Scientist: What is the target?

Colleague: A bacterial toxin of the BrnT family, possibly just one domain. The site spans strands, neighbouring loops and a helix.

Scientist: The target sequence is: METVFRWDQAKARSNLRRHGVTFEEAASVFRDTLSVTIGDPLHSAEEDRFVTIGRSSRNRTLVVVHLDIRDAIRIISARLAARRERREYEEGTP

The starting nanobody is: QVQLVESGGGLVQAGDSLRLSCAASGRTPVLYAMGWFRQAPGKERERVASIFLVLDSTDYADSVKGRFTISRDNAKRTLYLQMNTLKPEDTAVYYCAAVGLHNTMYWGQGTQVTVSS

Folding the sequences together gives this model.
Amino acid sequence: METVFRWDQAKARSNLRRHGVTFEEAASVFRDTLSVTIGDPLHSAEEDRFVTIGRSSRNRTLVVVHLDIRDAIRIISARLAARRERREYEEGTP
Amino acid sequence: QVQLVESGGGLVQAGDSLRLSCAASGRTPVLYAMGWFRQAPGKERERVASIFLVLDSTDYADSVKGRFTISRDNAKRTLYLQMNTLKPEDTAVYYCAAVGLHNTMYWGQGTQVTVSS
Repeated sequence: METVFRWDQAKARSNLRRHGVTFEEAASVFRDTLSVTIGDPLHSAEEDRFVTIGRSSRNRTLVVVHLDIRDAIRIISARLAARRERREYEEGTP
Repeated sequence: QVQLVESGGGLVQAGDSLRLSCAASGRTPVLYAMGWFRQAPGKERERVASIFLVLDSTDYADSVKGRFTISRDNAKRTLYLQMNTLKPEDTAVYYCAAVGLHNTMYWGQGTQVTVSS
């Protein structure tokens, strides 16, 4: 089954300008079987936000912030992983 | 590995302010969320305030909104909780918590805050 991705177009344009990452590229991270998804057990129960770290279709390590709503993934922001983040992701991968 | 160490607790009177600190020391992994929890005698541990570090998004328990402020200093790897207008009901052991890459939870040992009337 194909995963559905959604986003606000204004946020996507702002994210590309600020971070150099399209949300289309961010969505490709979810095809990475080695990606890591981090929930926030410290948050309130009203909204679950997630961070997914993984390799994009452009072979870059991205940090993607998203919500999981019903049967879709709503992308909120995406950026290149910082050096420490990338290294930890890479060291946790066999 | 990483050690979270709280400080700044103590005995104060109602209406006073305190500032709690949580320093991360040792080999610190990348953290994705941090927060403060508290536990009063005979009660369950409850969330006080949290910050989702990737977005710098804060969240507060209703009982502390407008009185407490969570913040951090990235350079010092320190999380703060500014507690204003303290009430006897705020009396508890306050714990710092953090979340790492594989949803690993790190906890400090706690610092006592006692608010007398």

Colleague: Every structure and outcome here is a model's prediction, plausible but unmeasured. Numbering is sequential along each chain, with no antibody scheme. Substituted residues are the nanobody's, and the residues they touch are the target's.

Scientist: Round one changes proline 29 to isoleucine, alanine 33 to valine, serine 57 to aspartate and glycine 100 to alanine. Ser57 hydrogen-bonds to Arg49; the others only graze the target. Does binding improve?

Colleague: No, predicted binding is on a par, so the start remains the working design. Asp57 forms a salt bridge with Arg49 and Val33 meets Asp40, without net benefit.

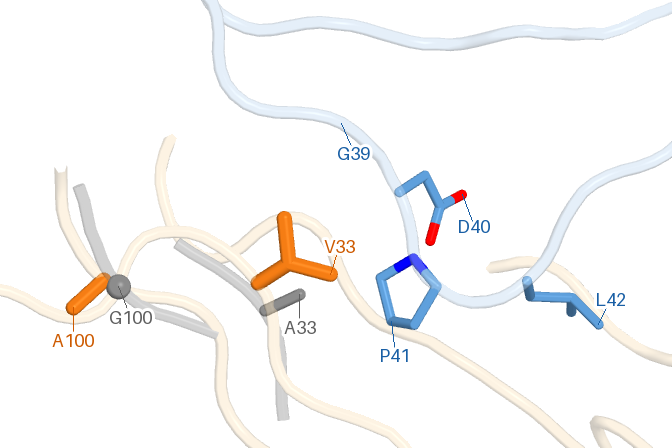
Alanine 33 to valine and glycine 100 to alanine near target Asp40 and Leu42, with old side chains gray, new ones orange and target residues blue. These views use one predicted model apiece and draw its polar contacts as dashes; only those that persist from model to model count as bonds in the text.

Scientist: Next come threonine 28 to glutamate, tyrosine 32 to leucine and methionine 105 to phenylalanine. Thr28 makes a backbone hydrogen bond with Arg84, Tyr32 lies against Ile38, Val51 and Ile53, and Met105 against Pro41 and Leu42. Stronger or weaker?

Colleague: Far weaker in the model, with no reliable placement. Leucine may cover that hydrophobic patch less fully than a ring.

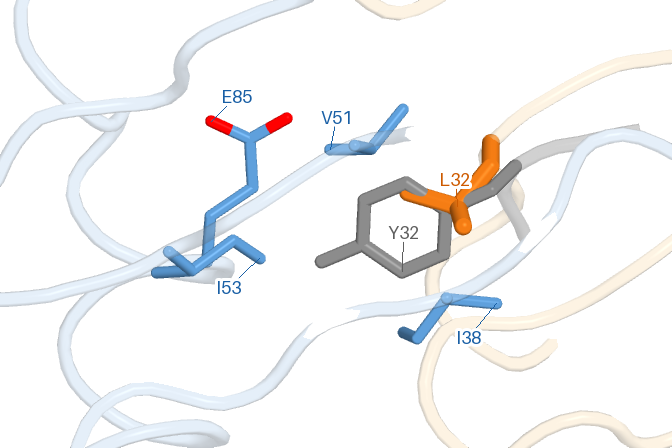
Tyrosine 32 to leucine beside target Ile38, Val51 and Ile53.

Scientist: Take tyrosine 32 to glutamate, on that patch, with leucine 101 to phenylalanine, where leucine touches Val36 and Glu88. Worse or better?

Colleague: Much worse by prediction, and the pose is uncertain. Burying a charge among hydrocarbon side chains is probably costly.

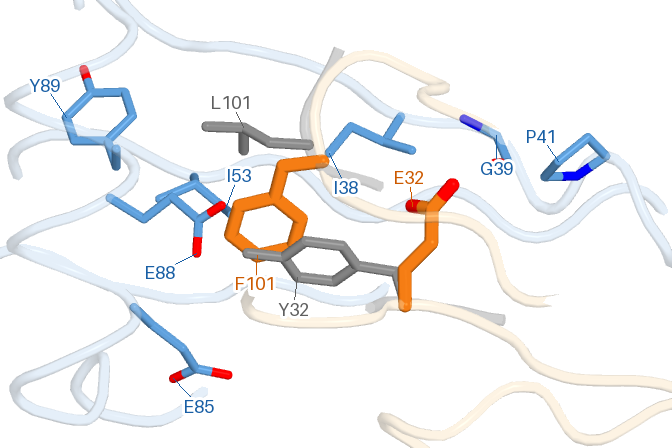
Leucine 101 to phenylalanine and tyrosine 32 to glutamate near target Ile38, Ile53 and Glu88.

Scientist: Give me a call on serine 57 to isoleucine and leucine 101 to arginine, at the Arg49 and Val36 contacts respectively.

Colleague: Cut; modelled binding falls sharply and no dependable pose emerges. Isoleucine's side chain cannot hydrogen-bond, and arginine may suit Val36 poorly.

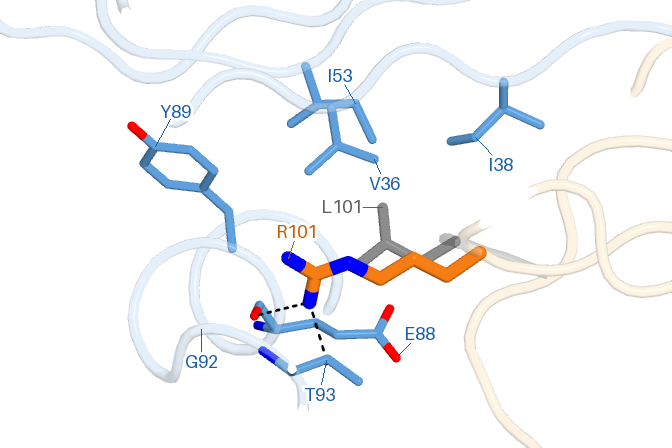
Leucine 101 to arginine near target Val36 and Glu88.

Scientist: Now tyrosine 32 to asparagine, alanine 33 to valine, aspartate 59 to glutamate and leucine 101 to arginine. Tyr32 and Leu101 make hydrophobic contacts, Ala33 brushes Asp40 and Leu42, and Asp59 skims His43 and Ser44. Could this weaken the interaction?

Colleague: Yes, greatly, the model predicts, and it cannot place the nanobody. Two hydrophobic contacts turning polar may explain that.

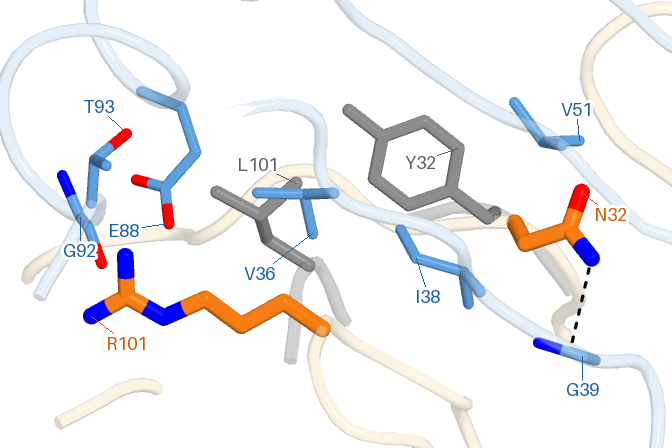
Leucine 101 to arginine and tyrosine 32 to asparagine near target Val36, Ile38 and Val51.

Scientist: Consider leucine 55 to tyrosine, alanine 97 to phenylalanine and valine 99 to leucine. Leu55 touches Arg49 and Val65, Ala97 grazes Leu42, and Val99 rests on Pro41 and Leu42. Does this undermine the working design?

Colleague: Yes, predicted binding is worse, without a trustworthy pose. All three side chains grow, so crowding is plausible.

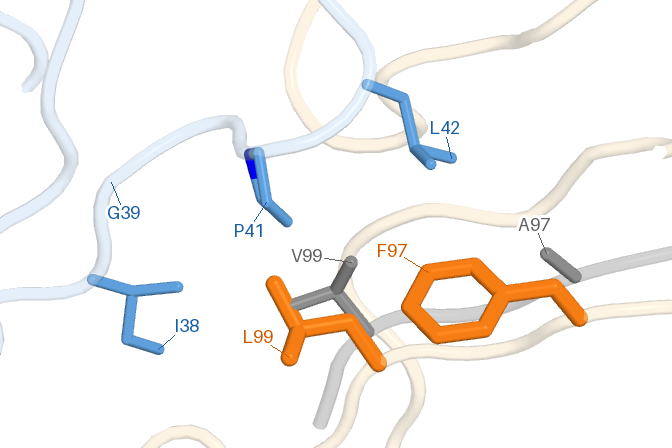
Valine 99 to leucine and alanine 97 to phenylalanine near target Pro41 and Leu42.

Scientist: Then proline 29 to glutamine, valine 30 to lysine, phenylalanine 52 to asparagine and glycine 100 to tryptophan. Pro29 and Gly100 are peripheral, Val30 meets Arg84, Glu85 and Glu88, and Phe52 covers Asp40, Arg49, Phe50 and Val51. Any improvement?

Colleague: No, computed binding declines steeply and the placement is unreliable. Losing Phe52's broad ring is one possible cause.

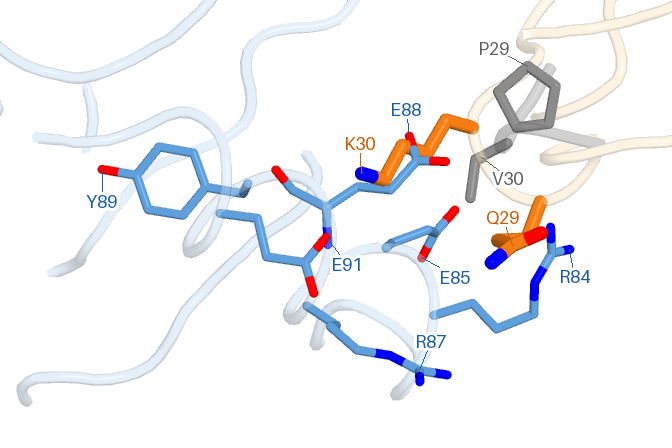
Valine 30 to lysine and proline 29 to glutamine, laid onto the earlier design's pose near target Arg84 and Glu88.

Scientist: How about valine 54 to proline, serine 57 to glutamate and histidine 102 to tryptophan? Val54 touches Val51 and Val65, Ser57 bonds to Arg49, and His102 touches Val36. Stronger or weaker?

Colleague: Stronger by prediction, making this the working design. Pro54 keeps valine's contacts, Glu57 forms a salt bridge with Arg49, and Trp102 extends from Val36 to Tyr89, Gly92 and Pro94. The nanobody's Tyr32 gains a hydrogen bond to Glu85, and its Leu101 shifts from Val36 to Ile53. Tryptophan's larger surface plausibly helps, though the three are not tested separately.

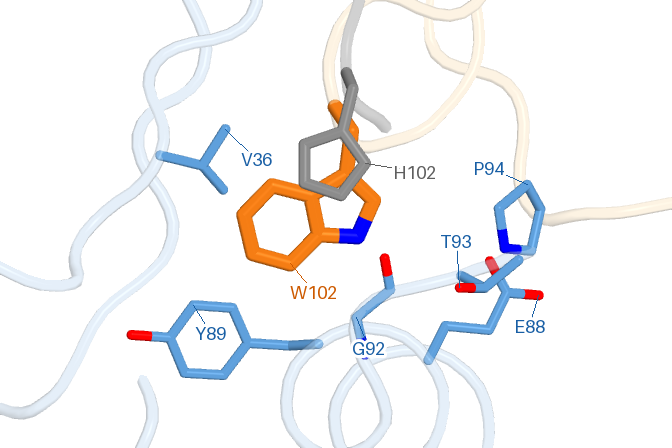
Histidine 102 to tryptophan near target Val36, Tyr89 and Gly92.

Scientist: Next are leucine 55 to glycine, asparagine 103 to threonine and tyrosine 106 to tryptophan. Leu55 touches Val65, Asn103 hydrogen-bonds to the backbone of Thr37 and Gly39, and Tyr106 has no lasting contact. Worse or better?

Colleague: Far worse in the model, with no settled pose. Glycine gives up packing, and threonine may be too short to reach that backbone.

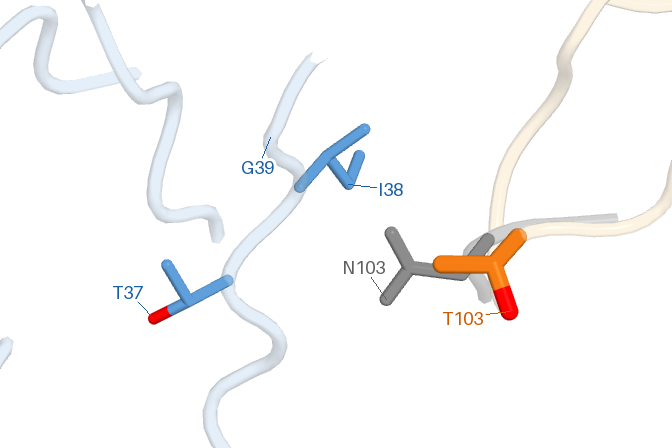
Asparagine 103 to threonine beside target Thr37, Ile38 and Gly39.

Scientist: Your call on tyrosine 32 to arginine, leucine 101 to isoleucine, tryptophan 102 to tyrosine and tyrosine 106 to lysine? The first three together touch Val36, Ile38, Val51, Ile53 and the helix; Tyr106 has no steady partner.

Colleague: Cut; expected binding drops heavily and the pose is doubtful. Disturbing three packing residues together probably costs too much.

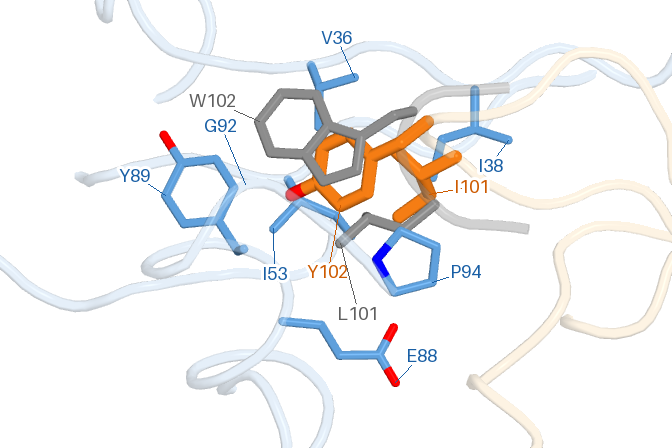
Tryptophan 102 to tyrosine and leucine 101 to isoleucine, laid onto the earlier design's pose near target Val36, Ile53 and Tyr89.

Scientist: Take tyrosine 32 to glutamine, glycine 35 to leucine, serine 50 to alanine and proline 54 to aspartate. Tyr32 and Pro54 share Val51, Gly35 skims Leu42, and Ser50 hydrogen-bonds to Leu42's backbone. Could binding weaken?

Colleague: Yes, it is predicted to weaken greatly, with no credible placement. Polar groups probably fit the hydrophobic strands badly.

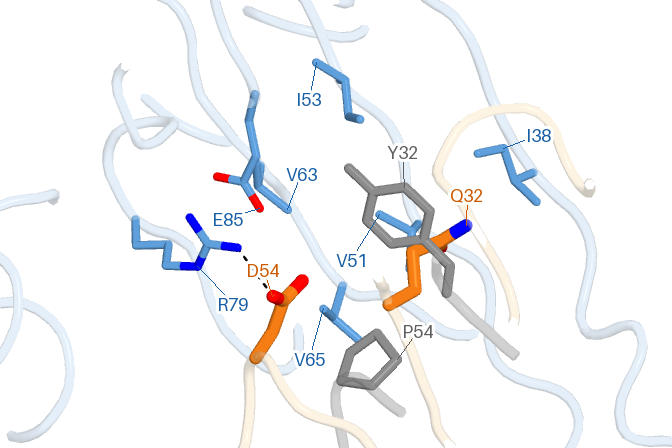
Tyrosine 32 to glutamine and proline 54 to aspartate near target Val51, Ile53 and Val65.

Scientist: Now serine 50 to alanine, phenylalanine 52 to tyrosine, leucine 55 to glutamine and asparagine 103 to aspartate. Ser50 and Asn103 bond to the target's backbone, while Phe52 and Leu55 share Val65. Does this undermine the working design?

Colleague: Yes, severely, by prediction, leaving the pose unresolved. Neither alanine's nor aspartate's side chain can donate a hydrogen bond, which may matter.

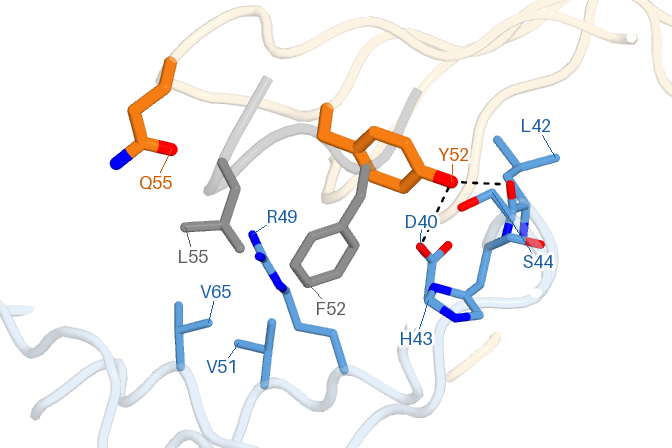
Phenylalanine 52 to tyrosine and leucine 55 to glutamine near target Arg49, Val51 and Val65.

Scientist: Consider glycine 35 to alanine and glycine 100 to arginine. The glycines just brush Leu42 and Ile38 respectively. Does binding improve?

Colleague: No, modelled binding declines sharply. Ala35 packs against Leu42 and Arg100 forms a salt bridge with Glu88, while the nanobody's Trp102 loses Tyr89. Those contacts hardly explain so large a drop.

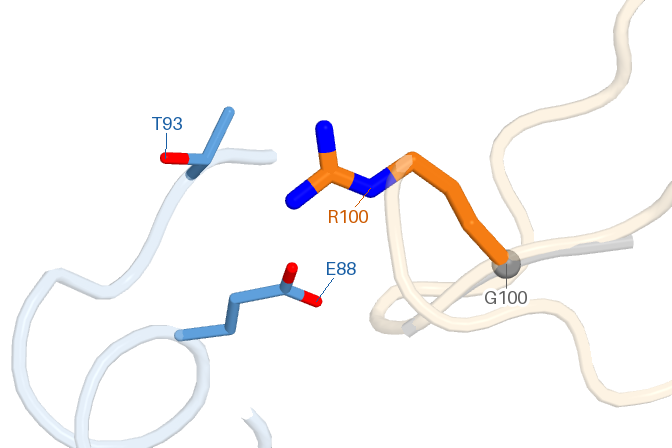
Glycine 100 to arginine near target Glu88 and Thr93.

Scientist: Then alanine 33 to valine and leucine 101 to methionine. Ala33 now rests on Leu42, and Leu101 on Ile53, Glu88 and Tyr89. Stronger or weaker?

Colleague: Predicted to be stronger, so both enter the working design. Val33 meets Asp40, and Met101 keeps leucine's partners while adding Glu85. Its flexible, unbranched chain may fit better between strand and helix, though valine could contribute.

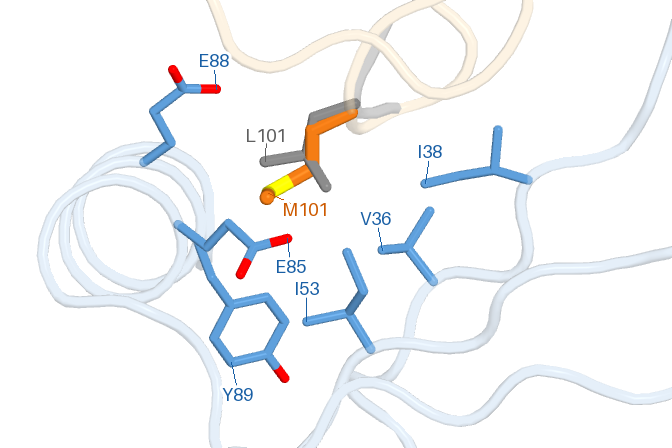
Leucine 101 to methionine near target Ile53, Glu85, Glu88 and Tyr89.

Scientist: How about tyrosine 32 to leucine, phenylalanine 52 to tyrosine, glycine 100 to glutamate and methionine 101 to leucine? Tyr32 and Met101 both reach Ile53 and Glu85, Phe52 spans Arg49, Phe50, Val51 and Val65, and Gly100 grazes Ile38. Worse or better?

Colleague: Much worse in the prediction. Leu32 loses Ile53 and Glu85, Leu101 loses Glu85 and Glu88, and Tyr52 trades Phe50 and Val65 for a hydrogen bond to Asp40. Glu100 sits near Glu88, so repulsion probably compounds the thinner packing.

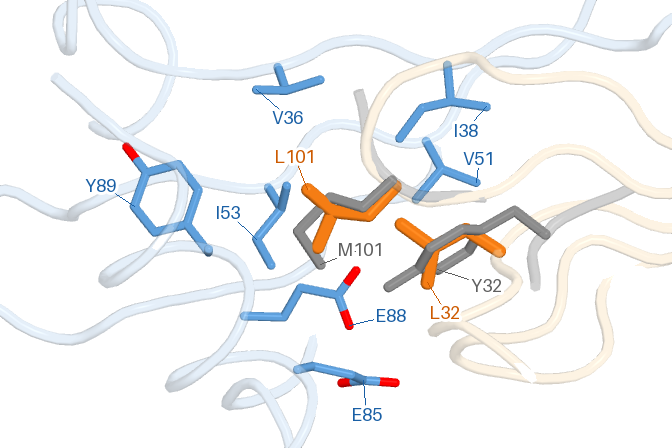
Methionine 101 to leucine and tyrosine 32 to leucine near target Ile38, Ile53 and Glu85.

Scientist: Give me a call on tyrosine 32 to isoleucine and serine 50 to asparagine. Tyr32 covers its patch and bonds to Glu85; Ser50 now bonds to Asp40 and touches Leu42.

Colleague: Cut; computed binding is far poorer. Ile32 keeps only Ile38 and Val51, and Asn50 merely skims the loop. Both hydrogen bonds vanish, which likely contributes.

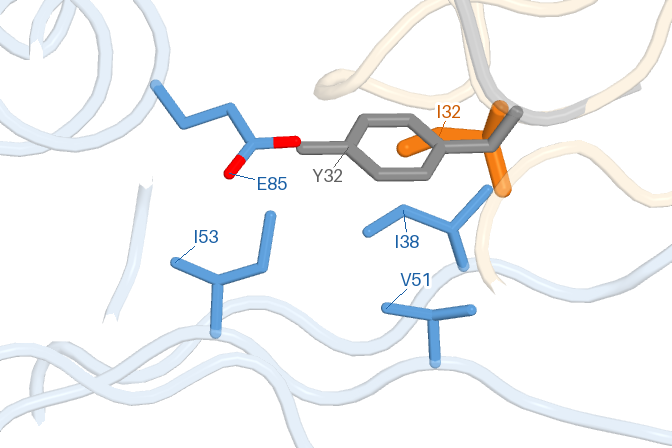
Tyrosine 32 to isoleucine near target Ile38, Val51, Ile53 and Glu85.

Scientist: Take proline 29 to valine, methionine 34 to leucine, glycine 100 to alanine and threonine 104 to arginine. Pro29 brushes Arg84 and Glu88, Met34 Leu42, and Gly100 Ile38; Thr104 has no stable contact. Could this weaken the interaction?

Colleague: Unlikely; it is predicted to strengthen it, and all four carry forward. The new side chains make little contact, but the nanobody's Arg27 and Arg47 gain salt bridges with Glu91 and Asp40 respectively. The effect may be indirect, through loop shape.

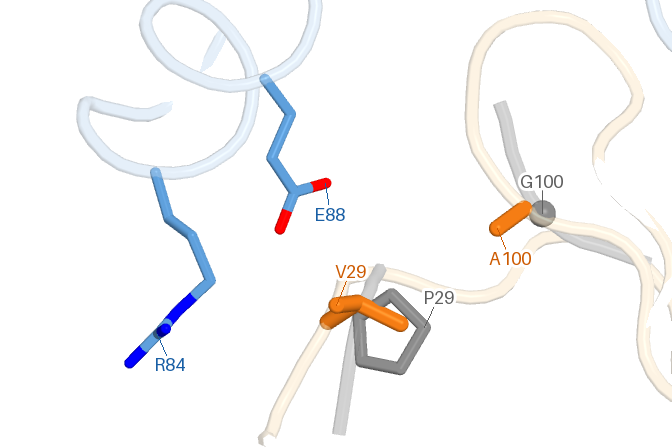
Proline 29 to valine and glycine 100 to alanine near target Arg84 and Glu88.

Scientist: Which design is best overall?

Colleague: That one, with a confidently modelled interface and predicted binding far better than the start's: QVQLVESGGGLVQAGDSLRLSCAASGRTVVLYVLGWFRQAPGKERERVASIFLPLDETDYADSVKGRFTISRDNAKRTLYLQMNTLKPEDTAVYYCAAVAMWNRMYWGQGTQVTVSS

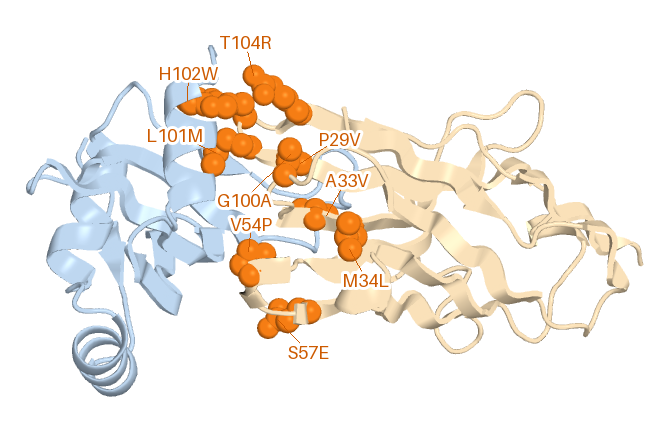
The final complex, with the target pale blue, the nanobody pale orange and side chains differing from the start as orange spheres.

Scientist: So what does this target want?

Colleague: The predictions favor hydrophobic cover on its strands and helix. The nanobody supplies Tyr32 over Ile38, Val51 and Ile53, with a hydroxyl for Glu85; Phe52, Pro54 and Leu55 around Val65; Val30 against the helix; flexible Met101 between Ile53 and Tyr89; and broad Trp102 over Val36 and Tyr89.

Around that core, they favor hydrogen bonds from the nanobody's Ser50 to Asp40 and its Asn103 to Thr37's backbone, plus complementary charges: Glu57 for the target's Arg49, and Arg27 and Arg47 for its Glu91 and Asp40.

They disfavor replacing Tyr32, putting polar groups on the hydrophobic strands, and large or charged residues at nanobody position 100, although these changes always come with others. A new salt bridge is no guarantee of better predicted binding.